# Fitting a nanobody to a YCII-related protein

The target is a YCII-related domain-containing protein from an unclassified Mesorhizobium. Its site spans helices, strands and connecting loops.

Target sequence: MSTFREAVHASEQESTQGMLGLLVYALLLEKTPLWNEDAGGRIARIGEHIGYYAELERQNKVFLAGPFVDDPDHPDGMILLKVASEAEAHEIAQGDIFHVLKYRTYRVRPWLINKGALDLSVHFSDRSFNLA

Starting nanobody, 123 residues: QVQLVESGGGLVQAGGSLRLSCAASGSISRINIMGWYRQAPGKERELVAAIISSGSIVYADSVKGRFTISRDNAKNTVYLQMNSLKPEDTAVYYCNFELLPKPGGWGNEYDYWGKGTPVTVSS

Predicted structure:
Amino acid sequence: MSTFREAVHASEQESTQGMLGLLVYALLLEKTPLWNEDAGGRIARIGEHIGYYAELERQNKVFLAGPFVDDPDHPDGMILLKVASEAEAHEIAQGDIFHVLKYRTYRVRPWLINKGALDLSVHFSDRSFNLA
Amino acid sequence: QVQLVESGGGLVQAGGSLRLSCAASGSISRINIMGWYRQAPGKERELVAAIISSGSIVYADSVKGRFTISRDNAKNTVYLQMNSLKPEDTAVYYCNFELLPKPGGWGNEYDYWGKGTPVTVSS
């Protein structure tokens, strides 16, 4: 009985020990009807949109970002923000030219990253890396 | 609940000026965007101008140099000064406020619109 209880307690500690515990704010982006109804206007502003998140990535505020590919136009997407608060995540989303022009709306969900894996190959002679 | 009331629309001759205002009332939390949109008959609603919480201002290309957006945060009011008006500016003008959403909300759930104020520019 004591050995079993010790094993259960140790298993519970192991199940939480070493977890990453990284809090990010997931921006879930969805198209509006205007996405297709004013494609010309949207395309005219895509450089501003791309540059906005590229700058945030340089500031280490974007952890991961990309479109959902289950729609051929890729109108919806997700951006994982490493920011100080949910309010900051909202301000970032609202400052996106695609949001201001009403091509997209968004939702913010706090997301705790506990698990993941990366395979990283580093090649010393040409100073390169690959992600698997 | 938030209500937006536009004023200042009307009929004006080409080359003239109008000043629109829009005041928010009700339960006003932090306002992150204040803006003006317009819709001409048979056309989609389009941006005219917006002020973002950072202080950045966005204008439609068609109004740059002629229109000026401004705000009075103490009064929760946004203004649009429209100069050198053209017949092409004829539309219903809507103000739009976006508040800081509550946790877990969609951004468009905190996106409030006025009823619109008509502007007619005669040649």
């Amino acid at each position: 009985m004591s050995t079993f209880r010790e094993a259960v307690h140790a298993s519970e500690q192991e199940s939480t020990q070493g977890m990453l515990g990284l809090l990010v704010y997931a921006l879930l982006l969805e198209k509006t009807p205007l996405w297709n109804e004013d494609a010309g206007g949207r395309i005219a502003r895509i450089g501003e949109h791309i540059g906005y998140y590229a700058e945030l990535e340089r500031q280490n505020k974007v952890f991961l970002a990309g479109p959902f590919v289950d729609d051929p136009d890729h109108p919806d997407g997700m951006i994982l923000l490493k920011v100080a608060s949910e309010a900051e995540a909202h301000e970032i989303a609202q400052g996106d030219i695609f949001h201001v022009l009403k091509y997209r709306t968004y939702r913010v969900r706090p997301w705790l990253i506990n698990k993941g894996a990366l395979d990283l190959s580093v090649h010393f002679s040409d100073r390169s890396f690959n992600l698997a | 609940q938030v209500q937006l009331v536009e004023s200042g629309g009307g009929l004006v001759q080409a080359g003239g000026s109008l000043r629109l205002s829009c005041a928010a009332s009700g339960s006003i939390s932090r306002i992150n965007i204040m803006g003006w949109y317009r819709q001409a008959p048979g056309k989609e609603r389009e941006l005219v101008a917006a002020i973002i919480s950072s202080g950045s201002i966005v204008y439609a290309d068609s109004v740059k140099g002629r229109f000026t957006i401004s705000r009075d945060n103490a009064k929760n009011t946004v203004y649009l000064q429209m100069n050198s008006l053209k017949p092409e500016d004829t539309a219903v003008y809507y103000c739009n406020f976006e508040l800081l959403p509550k946790p877990g909300g969609w951004g468009n759930e905190y996106d409030y619109w006025g009823k619109g104020t008509p502007v007619t520019v005669s040649s």

All structures and outcomes here come from computation, not experiment. Each design modifies the best so far, called the template, and is compared with it. Numbering is sequential along each chain, and residues are the binder's unless marked as the target's.

## 1. Ile33 to Arg, Asp111 to Phe

Ile33 in CDR1 rests against target Gln94, while Asp111 in CDR3 forms a salt bridge with target Lys102. With both changes, would the predicted binding be poorer?

Yes, far poorer, so the template stays. No reliable pose emerges. Charging a hydrophobic position and removing a charge pair could each contribute.

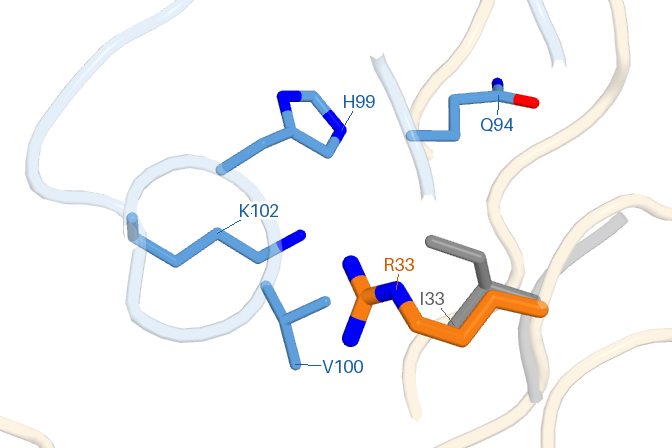
Ile33 to Arg, laid onto the template's pose near target Gln94, His99, Val100 and Lys102, with the old side chain gray, the new orange and target residues blue. Only one of the repeated predictions is pictured each time, with dashes for its possible hydrogen bonds; the discussion ignores those that don't recur across predictions.

## 2. Ile33 to Thr

Only Ile33, the neighbor of target Gln94, changes here. Is the prediction better, worse or a tie?

Worse, and the template stands. The pose is again uncertain. Threonine keeps isoleucine's branching but is smaller and more polar, suggesting that this position needs hydrophobic bulk.

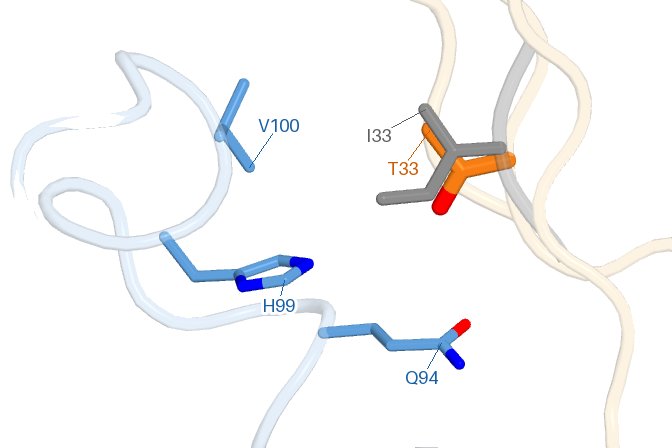
Ile33 to Thr, with target Gln94, His99 and Val100.

## 3. Asn32 to Leu, Asn108 to Leu

Asn32 in CDR1 hydrogen-bonds to target Gln94, and Asn108 in CDR3 bonds through its backbone to target Thr105. Would leucines here compromise the modelled hold?

Unlikely; it stays about the same, and neither is kept. Leu32 touches target His90, Glu91 and Gln94, and Leu108 meets target His99 and Thr105. Broader packing may offset the lost hydrogen bonds.

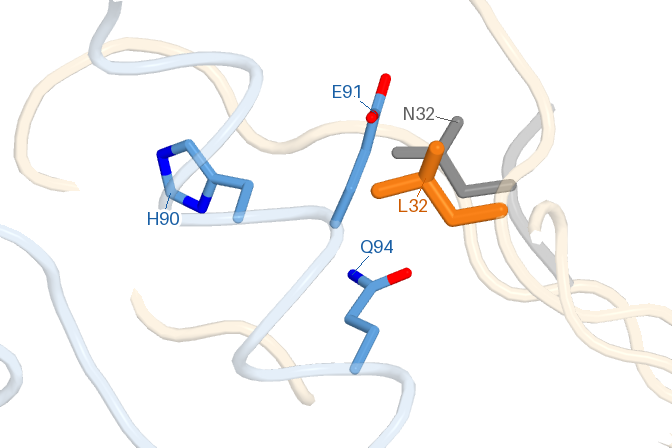
Asn32 to Leu, with target His90, Glu91 and Gln94.

## 4. Ile33 to Phe, Leu100 to Ile

Ile33 contacts target Gln94, and Leu100 in CDR3 lies against target Ala87 and His90. Would the prediction prefer this variant?

No; neither is favored, so the template remains. Phe33 reaches target Val100, while Ile100 trades target His90 for Glu91. Both positions stay hydrophobic, which may explain the tolerance.

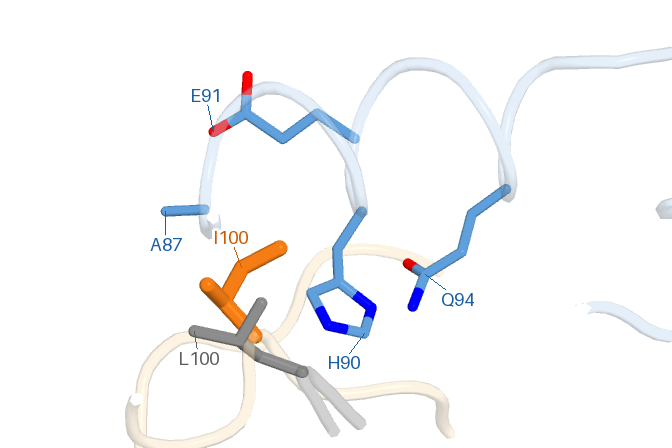
Leu100 to Ile, with target Ala87, His90, Glu91 and Gln94.

## 5. Asn32 to Gln, Trp106 to Asp

Asn32 bonds to target Gln94, and Trp106 in CDR3 covers target Leu28, Glu30, Tyr106 and Arg107. Is predicted binding impaired by these changes?

Not at all; it improves, and this becomes the template. Gln32 touches target Gln94 without the hydrogen bond, and Asp106 has no lasting partner. Elsewhere, Glu44 meets target Leu34 and Glu37, and Asp61 pairs with target Arg45. These distant contacts may help, but neither change can be credited alone.

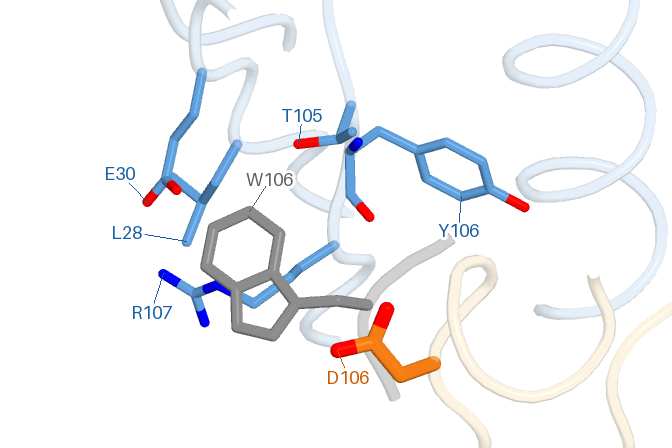
Trp106 to Asp, with target Leu28, Glu30, Thr105, Tyr106 and Arg107.

## 6. Ser56 to Arg, Gly107 to Ser

Neither Ser56 in CDR2 nor Gly107 in CDR3 consistently touches the target in this template. Suppose both change: is a poorer binder expected?

No, a better one, and both carry forward. Arg56 forms a salt bridge with target Glu48 and bonds to the backbone of target Gly95. Ser107 nestles against target Tyr106 and bonds to its backbone. Either new anchor could outweigh the loss of Asp61's salt bridge.

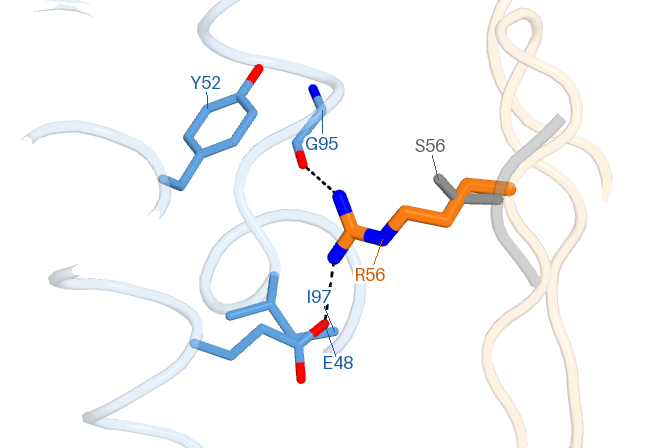
Ser56 to Arg, with target Glu48, Tyr52, Gly95 and Ile97.

## 7. Pro103 to Glu

Pro103 in CDR3 only grazes target Glu86. Does glutamate earn a prediction of better, worse or tie?

A tie, leaving the template unchanged. Glu103 sits near the like charge of target Glu86, and Asn96 and Asp111 release target Lys102. Asp61's restored salt bridge may compensate.

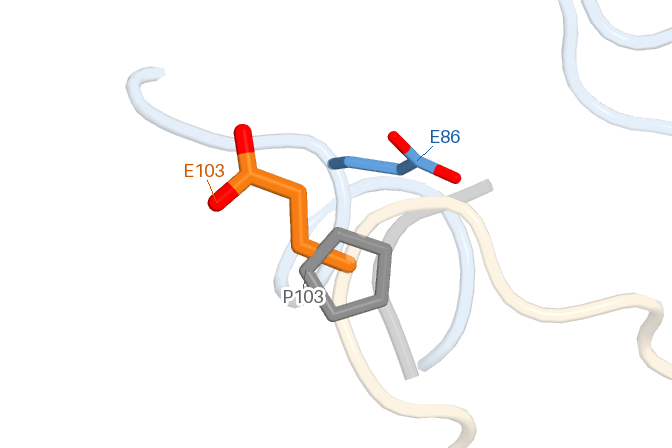
Pro103 to Glu, with target Glu86.

## 8. Pro101 to Asn

Pro101 in CDR3 leans on target His90. Would asparagine compromise the computed hold?

Yes, severely, so proline stays. Asn101 finds no stable contact, Ser107 loses its bond to the backbone of target Tyr106, and Asn96 and Asp111 release target Lys102. Proline's ring probably both supplies packing and shapes the loop.

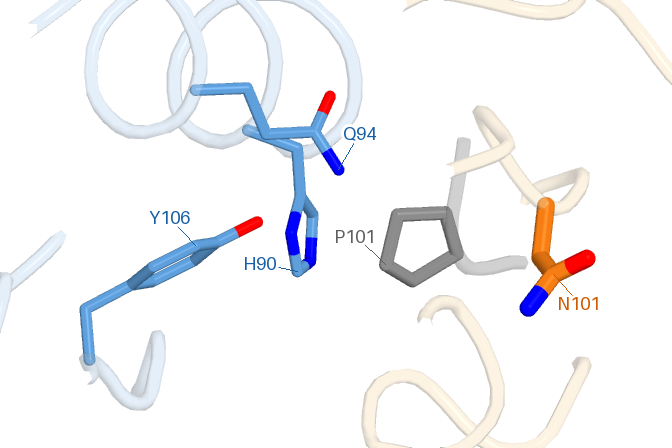
Pro101 to Asn, with target His90, Gln94 and Tyr106.

## 9. Asp106 to Trp

Asp106 has no regular partner on the target. Would the variant with tryptophan be preferred?

Yes, it is predicted to bind better and becomes the template. Trp106 spreads across target Leu28, Glu30, Thr105, Tyr106 and Arg107. Gln32 now bonds to target Tyr106 and Ser53 to target Gln94, though Arg30 loses its salt bridge with target Glu91. The broad ring likely suits this strand surface, so design 5 may have improved despite removing it.

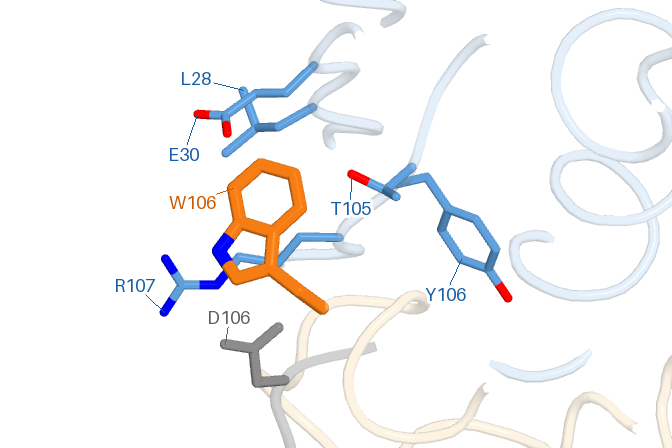
Asp106 to Trp, with the old binder laid onto the new pose beside target Leu28, Glu30, Thr105, Tyr106 and Arg107.

## 10. Ser54 to Gln, Trp106 to Ser

Ser54 in CDR2 makes no persistent contact, while Trp106 covers the target's strands. Is modelled binding impaired by the two changes?

Yes, and the template is retained. Neither new residue engages the target, the pose shifts, and Gln32 and Ser53 lose their hydrogen bonds. Given design 9, the missing ring is the likelier cause.

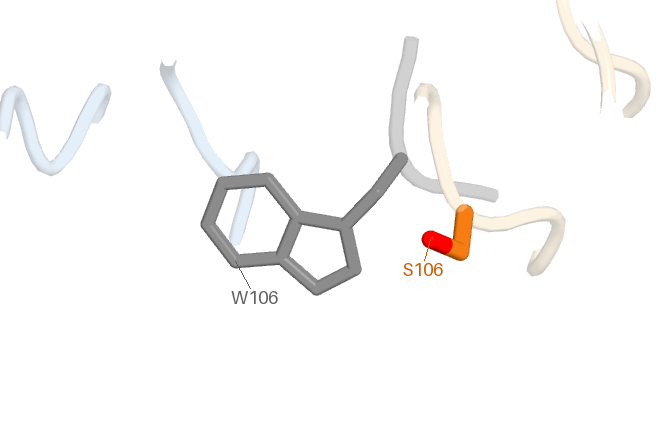
Trp106 to Ser, with the old binder laid onto the new pose and no target residue near enough to draw.

## 11. Ile52 to Val, Gly104 to Ala

Ile52 in CDR2 brushes target Gln94, Gly95 and Val100, and the backbone of Gly104 in CDR3 bonds to target Arg107. With both replaced, would the predicted binding be poorer?

Yes, much poorer; both are dropped. Val52 contacts target Val100, but Ala104 loses the backbone bond and the binder shifts. The loop may need a conformation that glycine adopts more easily, although valine could share the blame.

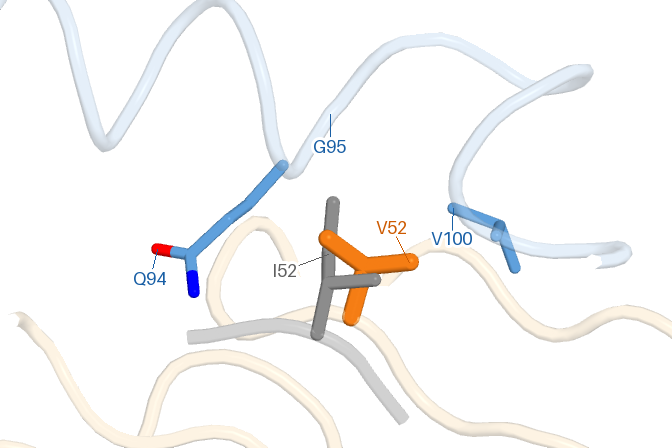
Ile52 to Val, with target Gln94, Gly95 and Val100.

## 12. Ser107 to Met

Ser107 bonds to the backbone of target Tyr106 through both its own backbone and its hydroxyl. Is methionine predicted to be better, worse or tied?

Worse, so serine stays. Met107 touches target Gln94, His99 and Tyr106 but loses those bonds, and Gln32 and Ser53 lose theirs. Extra packing apparently cannot replace a compact polar fit.

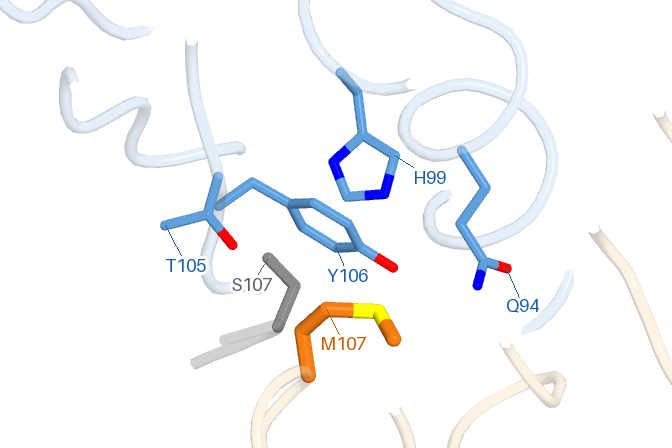
Ser107 to Met, with target Gln94, His99, Thr105 and Tyr106.

## 13. Tyr59 to His

Tyr59 in CDR2 bonds through its backbone to target Arg45. Would histidine compromise the expected hold?

Unlikely; it is about the same, and the template stands. His59 keeps the bond, which probably depends little on the side chain.

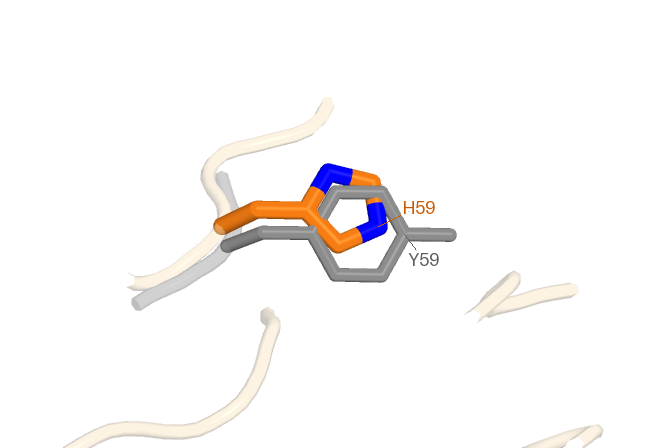
Tyr59 to His, with no target residue near enough to draw.

## 14. Tyr59 to Asn, Asp111 to Asn

Tyr59's backbone meets target Arg45, and Asp111 pairs with target Lys102. Would the prediction prefer asparagines at both positions?

No; the designs are level, so nothing carries forward. Asn59 preserves the backbone bond, and Asn111 hydrogen-bonds to target Lys102. A neutral polar partner seems sufficient for that lysine here.

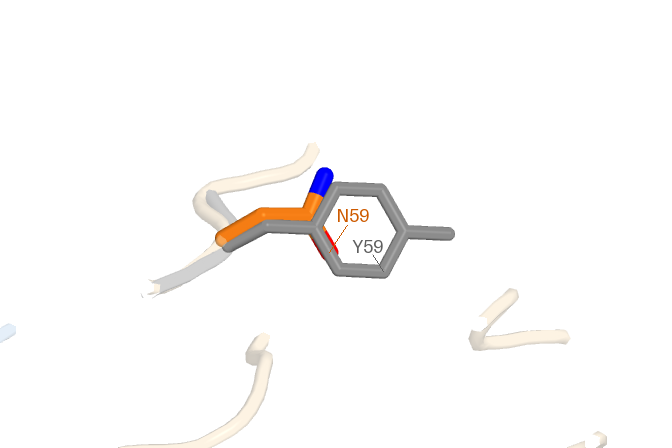
Tyr59 to Asn, with no target residue near enough to draw.

## 15. Ser53 to Ile, Asn108 to Met

Ser53 in CDR2 bonds to target Gln94 through its backbone and side chain, and Asn108 touches target Thr105. Is computed binding impaired by these changes?

Yes, greatly, and neither is kept. Ile53 only skims target Glu91 and Gln94, whereas Met108 keeps the contact with target Thr105 and adds a backbone bond. Losing serine's bonds is the more plausible cause, though it is not isolated.

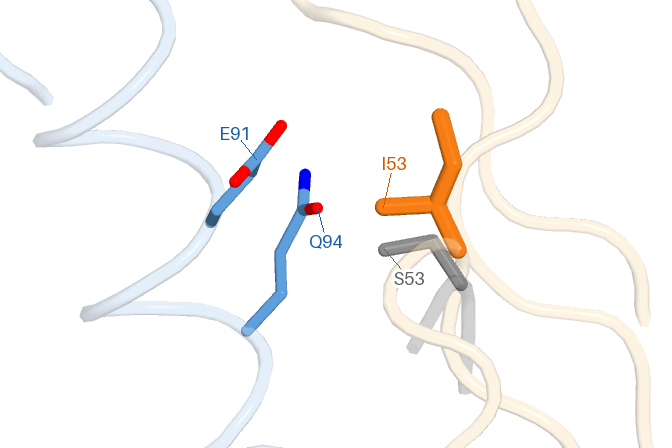
Ser53 to Ile, with target Glu91 and Gln94.

## 16. Val58 to Ile, Ser107 to Asn

Val58 in CDR2 rests on target Ile97 and Val100, while Ser107 bonds to target Tyr106. Suppose both grow: is a poorer binder predicted?

Yes, so the template remains. Both new residues preserve those contacts, although Glu98 no longer lies against target His99. Crowding is possible, but the contacts do not clearly explain the decline.

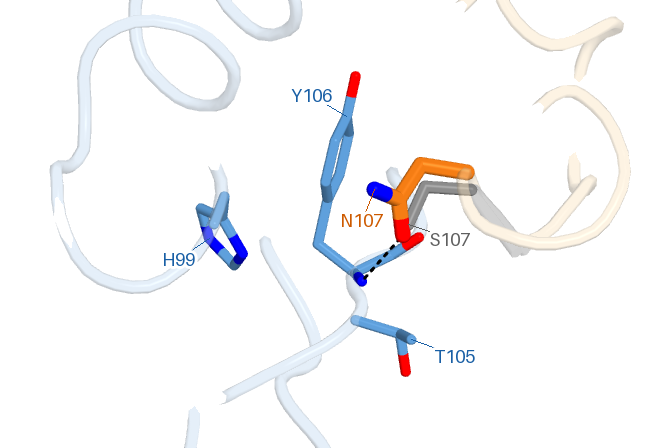
Ser107 to Asn, with target His99, Thr105 and Tyr106.

## 17. Ile33 to Asn, Glu98 to Tyr

Ile33 lightly touches target Gln94 and His99, and Glu98 in CDR3 hydrogen-bonds to that histidine. Is the prediction better, worse or a tie?

Far worse; neither change is kept. Asn33 bonds to the backbone of target Gln94 and Tyr98 presses against that residue, but the histidine bond disappears, as do the bonds from Gln32 and Ser53. Either polarity at position 33 or losing the glutamate could be responsible.

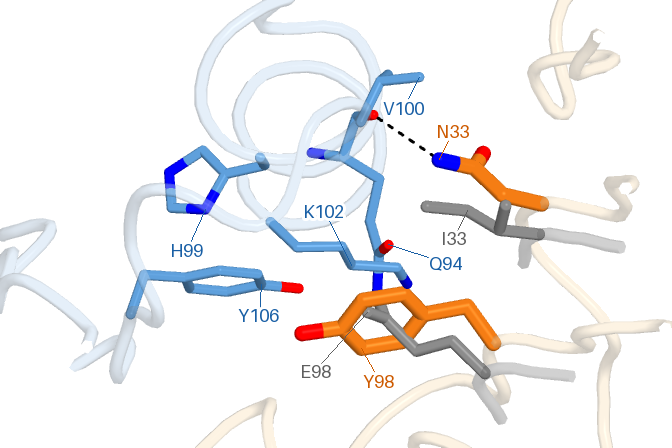
Glu98 to Tyr and Ile33 to Asn, with target Gln94, His99, Val100, Lys102 and Tyr106.

## What the target asks of a binder

Design 9 is the best overall, with a confidently modelled interface and far better predicted binding than the start. It carries Asn32 to Gln, Ser56 to Arg and Gly107 to Ser, with Trp106 restored.

Final sequence: QVQLVESGGGLVQAGGSLRLSCAASGSISRIQIMGWYRQAPGKERELVAAIISSGRIVYADSVKGRFTISRDNAKNTVYLQMNSLKPEDTAVYYCNFELLPKPGGWSNEYDYWGKGTPVTVSS

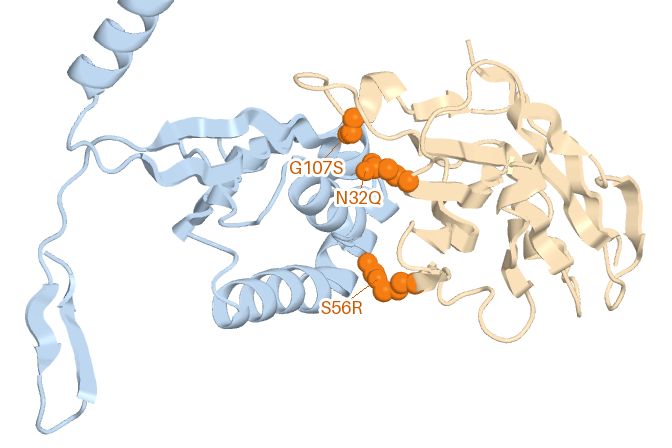
The final complex, with the target pale blue, the binder pale orange and side chains differing from the start as orange spheres.

The predictions favor a CDR3 with a broad aromatic at 106 over the target's strands, a small polar serine at 107 beside target Tyr106, and proline at 101 against target His90. Single changes support each of these, as well as hydrophobic bulk at 33.

Paired changes suggest keeping Gln32 and Ser53 for hydrogen bonds around target Tyr106 and Gln94, Arg56 near target Gly95, Glu98 for target His99, and glycine at 104. Target Lys102 is held by Tyr37, Asn96, Trp113 and Asp111, where a neutral amide also appears acceptable. Positions 59 and 103 tolerate the changes tried.

The predictions disfavor polar residues at 33, enlarging Ser107, replacing Pro101 or Trp106, and probably trading Ser53's hydrogen bonds for hydrophobic bulk.